The target was an archaeal halobacterial output domain-containing protein, possibly a single domain of it.

Target sequence: MSQHQDNELEKTPGYTTETELVRRYDRPVKVSDAVTSTVTEAIDQWSELSTSPPLWEFVDADKLDGLFKTKANDDSTFRPSVEFNFQGCRVVVLYGPSIRVIIDRYP

Starting minibinder: PTLEEAAAFIRRQAELMGMDFDVRVEGDRVRVIATDNDGEQLHATLSRAEVERAPGPEDLALDLTYPNRQGELVVLRPRFVREAN

Here is the predicted structure of the unmutated complex.
């Protein structure tokens, strides 16, 4: 009971279910940093995930960041996105004015 | 879509979003090369069957691949998502 923060009137940025973890990051933030933070939370919450192998030994952070060269576009209706699999999960990045990272536990 | 329609769509979406893709129709396939900030490349290939199977060009499944330092093949799947506004 004790660790759970519960402000009934305040929501965390993003949400978590038994099968999905979603986080949003306001820019400026690198895609790789957003993914790191979100994966770290997923490892903490889901026992089948681990820090071995480390995320960035599997996927190259520079390649992931290099796919998203466009500056934030407040008026764009298009969002570049990328997904990849890591430790049986599907990781999805939606690029835009804020970066959204979605981890699907059982894709 | 046809191979040329798929290639044109991928080029246009990459340009509109600032992604650096080199897209070519080569024989019966579409070849995509993405170049990272260090000049290293990721590769995708779409066969004619894959292209023709897609209902529209926005439904194409593009898998960019490269080998990581451990020799494992990493697959990054870019998409071009239209948000409703």
């Amino acid at each position: 009971m004790s660790q759970h923060q519960d402000n009934e009137l305040e929501k965390t940025p993003g949400y978590t279910t038994e099968t999905e973890l979603v986080r949003r990051y306001d820019r400026p933030v690198k895609v790789s940093d957003a993914v790191t933070s979100t994966v770290t939370e997923a490892i903490d919450q889901w026992s089948e995930l681990s820090t071995s192998p480390p995320l960035w030994e599997f996927v190259d952070a520079d390649k992931l960041d290099g796919l998203f060269k466009t500056k934030a576009n407040d008026d764009s209706t298009f969002r570049p996105s990328v997904e990849f699999n890591f430790q049986g999960c599907r990781v999805v990045v939606l690029y835009g004015p804020s970066i959204r990272v979605i981890i699907d536990r059982y894709p | 879509p046809t191979l040329e329609e798929a290639a044109a769509f991928i080029r246009r979406q990459a340009e509109l979003m600032g992604m650096d893709f080199d897209v070519r129709v080569e024989g019966d396939r579409v070849r995509v090369i993405a170049t990272d900030n260090d000049g290293e490349q990721l590769h995708a290939t779409l066969s004619r069957a894959e292209v023709e199977r897609a209902p529209g060009p926005e439904d194409l499944a593009l898998d960019l691949t490269y080998p990581n330092r451990q020799g494992e093949l990493v697959v990054l799947r870019p998409r071009f998502v239209r948000e409703a506004n």

All structures and binding outcomes here were computed, not measured.

The first variant combined Q13->M in the binder's first helix with M17->F in the following loop. Q13 had rested against target F78, and M17 against target F78, R79 and P80. Predicted binding surpassed that of the starting design, and the variant became the baseline. M13 kept the F78 contact and F17 kept R79 and P80, although binder R79 lost its salt bridge to target E83. More nonpolar surface may have suited this patch, but neither swap was tested alone.

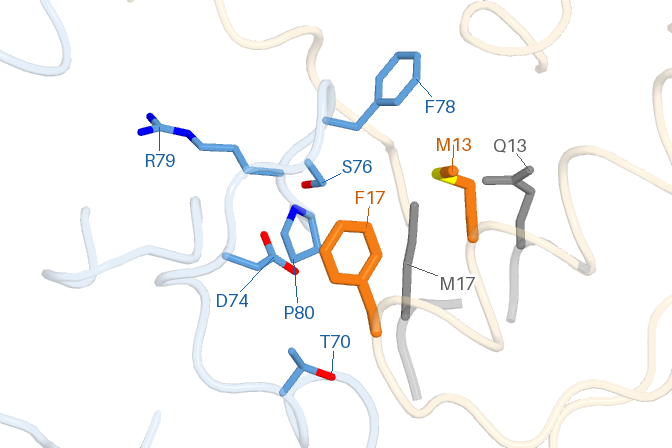
Q13->M and M17->F near target F78, R79 and P80, with old side chains gray, new ones orange and target residues blue. The close-ups each come from a single predicted structure, whose polar contacts are dashed; the text follows the consensus of the predictions, so the two can differ.

V75->L and F80->Y both fell in binder strand 5, where V75 had grazed target E83 and F84, and F80 had leaned on target F78. The pair was judged likely to be very detrimental to binding and was dropped. Both positions kept their partners, and binder R77 gained a salt bridge to target E83, so the contacts did not explain the loss.

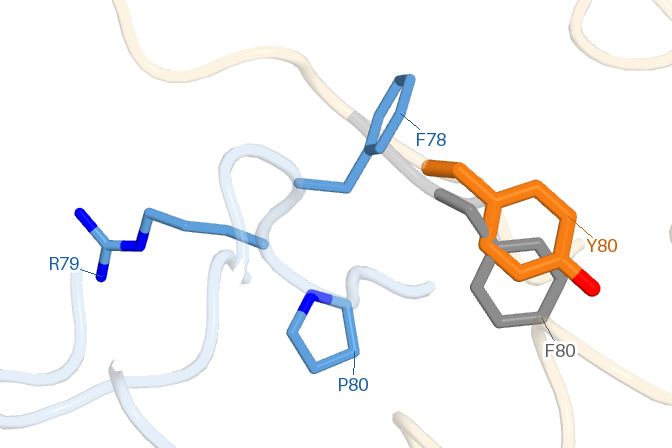
F80->Y beside target F78, R79 and P80.

N68->K in binder strand 4 came with E83->I in the tail. N68 had hydrogen-bonded to the backbone of target F58, while binder E83 had touched target T77 and shared a backbone hydrogen bond with it. The prediction placed the variant below the baseline, which stayed. I83 kept those contacts and added target R79, but K68 found no lasting partner. The missing hydrogen bond was a plausible cause, though the swaps were not separated.

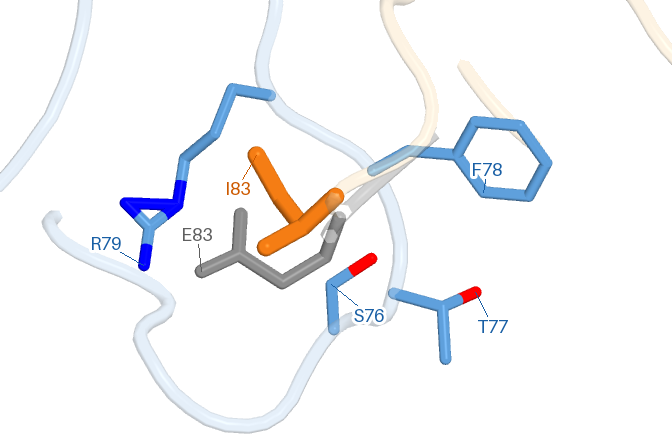
E83->I near target S76, T77, F78 and R79.

L16->I and F17->L changed the end of binder helix 1 and the next loop. L16 had touched target S76, and F17 had covered target R79 and P80. With both applied, modelled binding went down, and neither was kept. I16 only brushed target N73, and L17 held P80 alone. The smaller leucine or the β-branched isoleucine may have fitted this surface less closely.

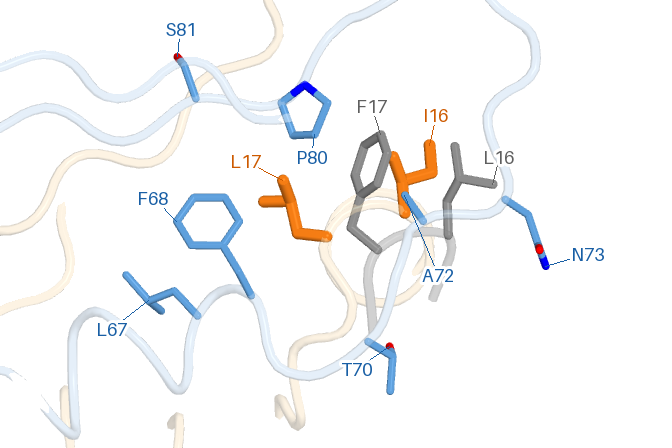
L16->I and F17->L near target L67, N73 and P80.

E83->Y replaced the binder glutamate that lay against target T77 and paired with its backbone. The variant was flagged as probably indistinguishable from the baseline and was not adopted. The tyrosine spread across target S76 through R79 and kept the backbone bond. Extra contact from this tail position apparently added little.

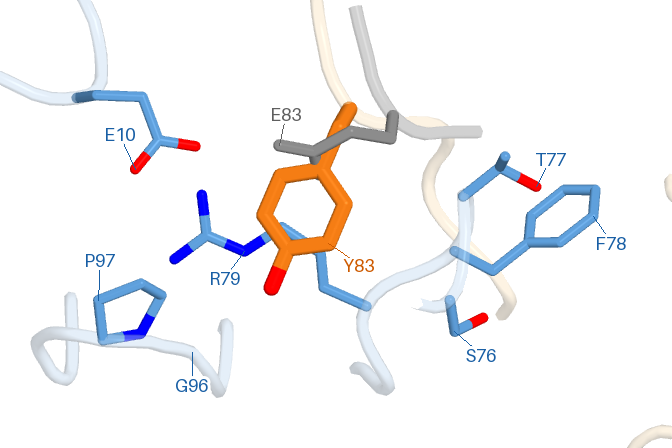
E83->Y alongside target S76, T77, F78 and R79.

V74->H and R82->V lay at opposite ends of binder strand 5. V74 had sat against target F58, and R82 against target T77 and F78. Computed binding trailed that of the baseline, so both were discarded. H74 hydrogen-bonded to the backbone of target E57 and F58, but binder N68 lost its own bond to F58. V82 retained only F78, and binder F80 came away from that ring. The new hydrogen bonds seemed not to repay these losses, though either swap could have been responsible.

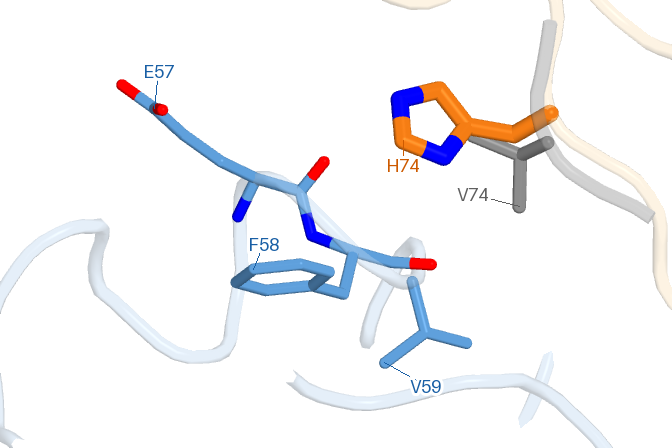
V74->H next to target E57, F58 and V59.

E83->G removed the binder side chain at the position that touched target T77 and bonded to its backbone. The swap was predicted to be neutral for binding, and the baseline was unchanged. Glycine kept only the backbone hydrogen bond. Since glutamate, tyrosine and glycine fared alike, the side chain here probably mattered little, which also pointed to N68->K as the costly partner of E83->I.

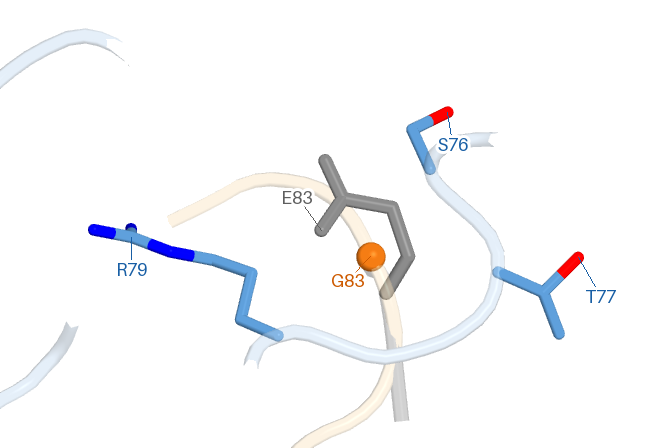
E83->G near target S76, T77 and R79.

L76->V and R79->Y both altered binder strand 5. L76 had nestled against target L67 and F84, and binder R79 had paired with the backbone of target S81. The model put this variant far below the baseline, and it was set aside. Y79 kept the pairing and lay against target S81 and E83, while V76 reached only target V82. Valine may have been too short to fill the hydrophobic site, although a cost from the tyrosine could not be excluded.

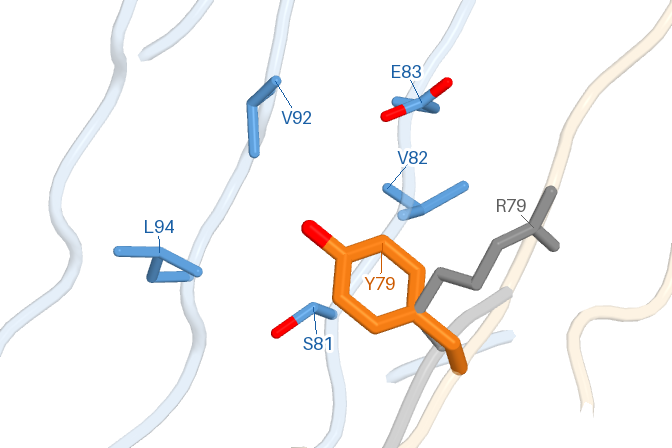
R79->Y near target S81, V82, E83 and L94.

V81->Q changed a binder strand 5 residue whose backbone hydrogen-bonded to that of target R79. Expected binding stayed flat, and valine was retained. Glutamine made the same bond, though binder E58 and F80 lost touch with target F78. As at binder position 83, the main chain seemed to do most of the work.

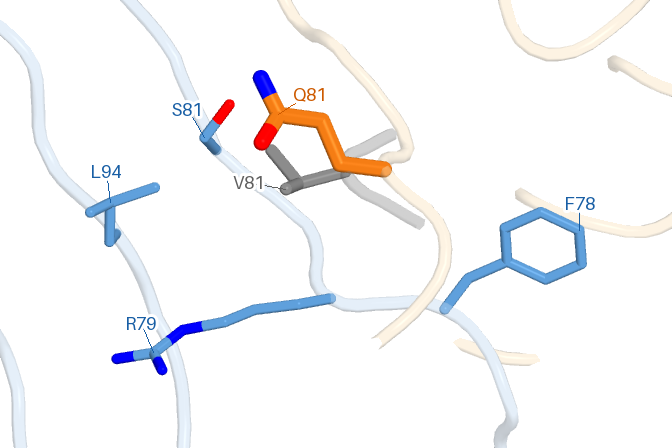
V81->Q near target F78, R79, S81 and L94.

F17->Q replaced the binder loop ring that covered target R79 and P80. This variant came out as probably a looser binder than the baseline and was left behind. Glutamine touched only P80, as leucine had. A broad aromatic face probably suited the proline and its surroundings better than either smaller side chain.

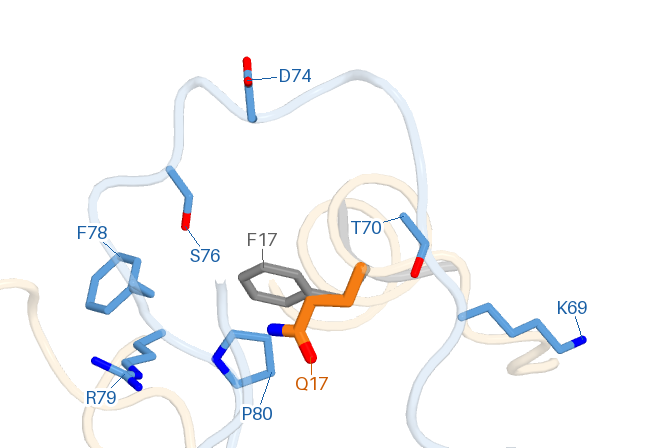
F17->Q near target F78, R79 and P80.

L76->Y swapped the binder leucine seated against target L67 and F84. Predicted binding fell far short of the baseline's, and leucine stayed. The tyrosine touched target V59, K63, L64, L67, V82 and F84, and hydrogen-bonded to the backbone of target D60. Wider contact did not mean a better fit: the bulky ring and its hydroxyl may have strained a site sized for leucine.

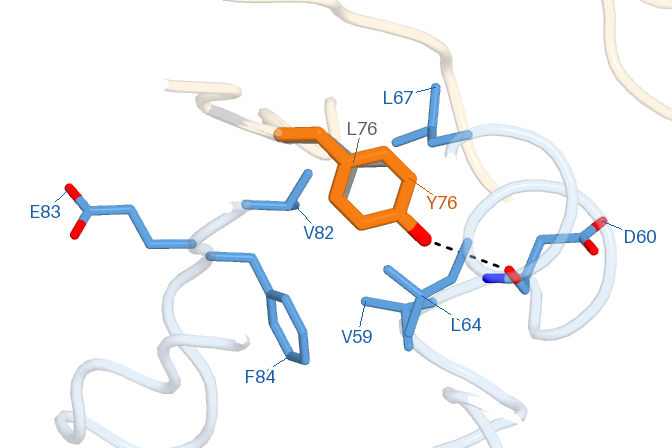
L76->Y among target V59, D60, L64, L67, V82 and F84.

L16->N and L76->Q put amides in place of binder leucines that had touched target S76 and target L67 and F84, respectively. Together they were expected to harm binding severely, and both were rejected. N16 had no persistent contact, and Q76 only skimmed target residues including V59, L64, L67 and V82. Placing a polar group among these nonpolar side chains was probably costly, though N16 may have contributed.

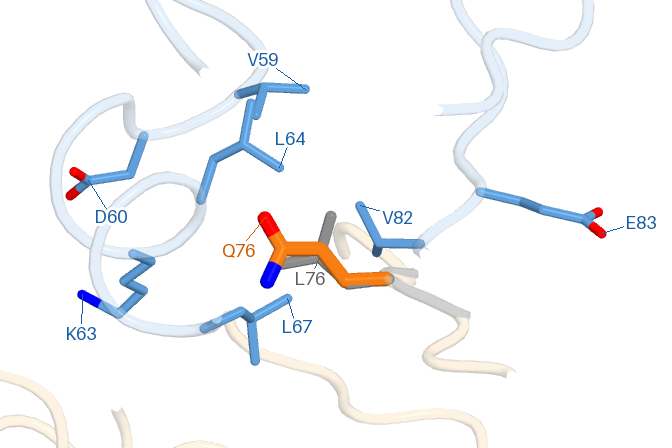
L76->Q among target V59, K63, L64, L67 and V82.

L76->K and V81->D introduced charges into binder strand 5, where L76 had met target L67 and F84, and V81 had paired with the backbone of target R79. The prediction ranked the variant far beneath the baseline, which stood. No reliable bound arrangement emerged, so new contacts could not be assigned. Burying lysine in a hydrophobic site would be unfavorable, but aspartate, a poor strand former, could also have hurt.

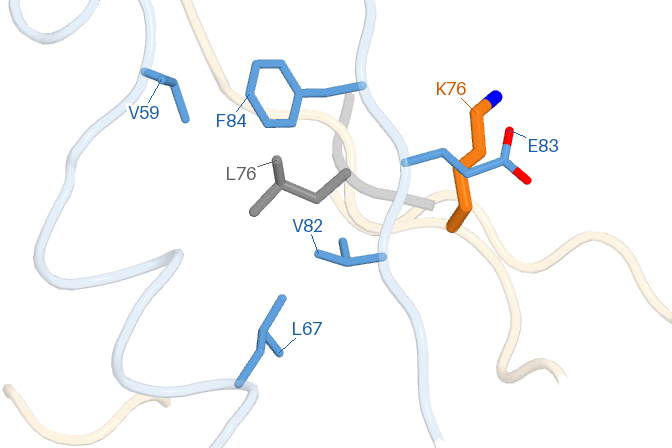
L76->K near target V59, L67, V82 and F84, with the variant overlaid on the baseline's pose.

E40->K reversed a charge in binder strand 3. E40 had formed a salt bridge with target K63 while lying near the similarly charged target D60. Modelled binding held level, and the swap was not carried forward. K40 made only glancing contact with K63. Losing an attraction and a repulsion together may have roughly cancelled out.

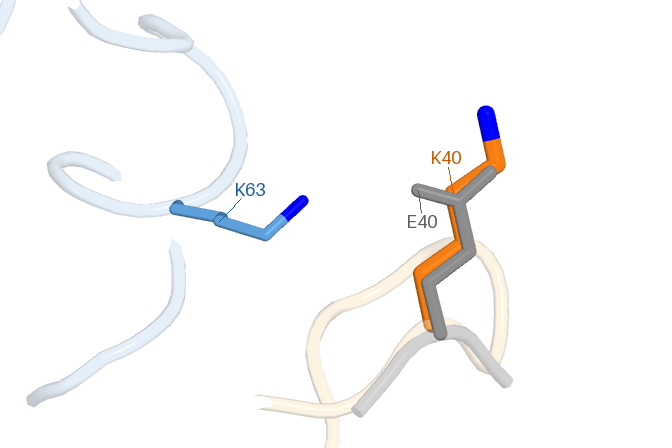
E40->K beside target K63.

M13->N shortened the binder helix 1 side chain that rested on target F78. The variant was flagged as probably tighter than the baseline and took its place. N13 still touched F78, while binder L16 gained target F78 and P80, and binder F17 gained target L67. The shorter residue may have let its neighbors settle closer, suggesting that fit mattered more than hydrophobicity at position 13.

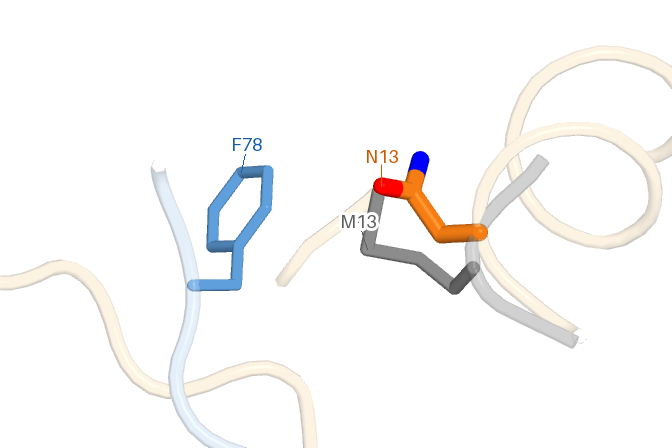
M13->N beside target F78.

Y66->L changed binder strand 4, where the tyrosine had lain against target D60 and K63 and hydrogen-bonded to the D60 backbone. Computed binding lagged far behind that of the new baseline, so tyrosine was kept. Leucine touched only K63, and binder N13 and M19 lost target F78 and K63, respectively. The ring and its hydroxyl probably anchored this side of the interface in a way leucine could not.

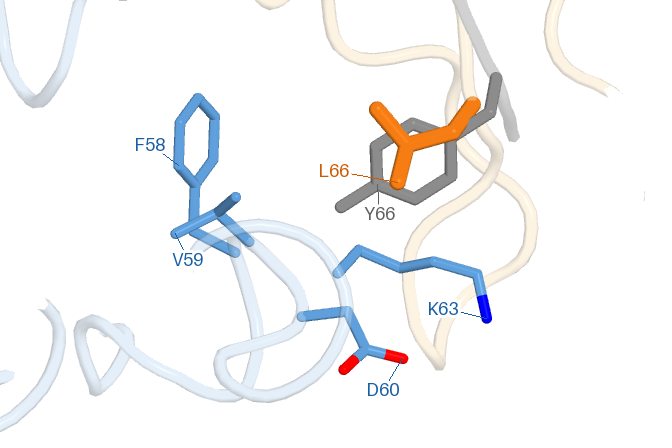
Y66->L near target F58, V59, D60 and K63.

M19->L altered a binder loop residue that had spanned target K63 and L67. The swap was predicted to be detrimental and was not retained. Leucine kept L67 but lost K63. Methionine's longer, unbranched chain was probably better able to reach the lysine's nonpolar stem.

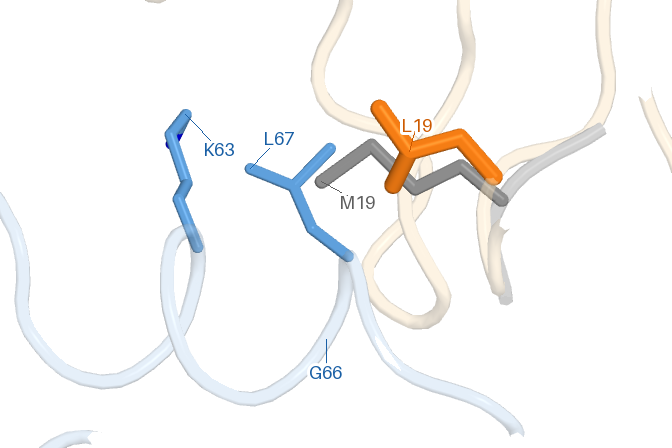
M19->L near target K63, G66 and L67.

L16->Q was combined with M19->L. In the baseline, binder L16 had covered target F78 and P80, and M19 had touched target K63 and L67. The model placed the pair far below the baseline, and it was dropped. Q16 kept only P80 and L19 only L67, while binder L42 lost target K63 and binder L76 lost target L67 and V82. The decline exceeded that of M19->L alone, suggesting that a polar residue at 16 carried its own cost.

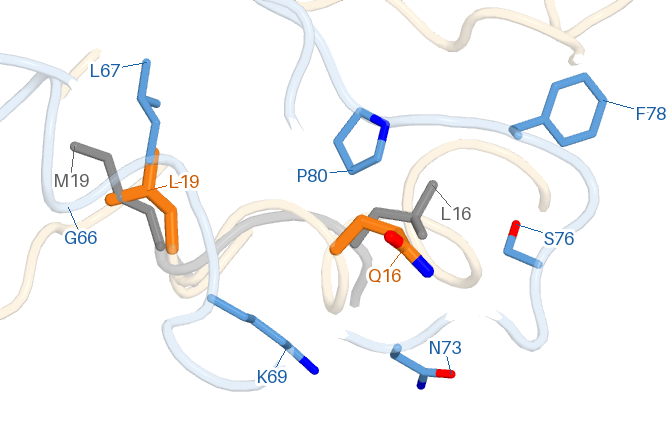
L16->Q and M19->L near target L67, F78 and P80.

The best design overall was the M13->N variant, which differed from the start by Q13->N and M17->F. It was predicted to bind far better than the start, with a confidently modelled interface.

Final sequence: PTLEEAAAFIRRNAELFGMDFDVRVEGDRVRVIATDNDGEQLHATLSRAEVERAPGPEDLALDLTYPNRQGELVVLRPRFVREAN

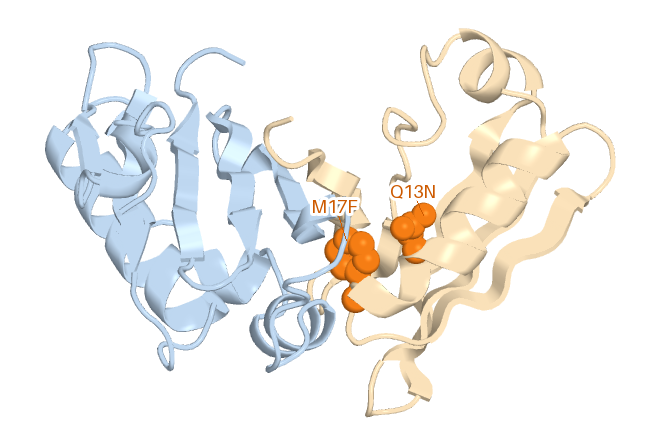
The final complex, with the target pale blue, the binder pale orange and side chains that differ from the start as orange spheres.

Against this target, the predictions favored a binder strand that pairs with the target backbone at T77, R79, S81 and E83, supported by well-fitted side chains. Binder position 76 called for leucine against target L67, V82 and F84. Every variant with a smaller, larger, polar or charged residue there fared far worse, although only tyrosine was tried alone. Binder Y66 supplied a ring and a hydrogen bond at target D60, and N68 appeared to help by bonding to the backbone of target F58.

Around target F78, P80 and L67, the predictions favored a short asparagine at binder position 13, leucine at 16 and an aromatic ring at 17, with methionine at 19 reaching across to target K63. Binder positions 40, 81 and 83 tolerated the single swaps tried but gained nothing from them. The changes to avoid were polar residues at binder positions 16, 17 and 76, loss of the hydrogen bonds from 66 and 68, and extra bulk at 76, even when it added contacts.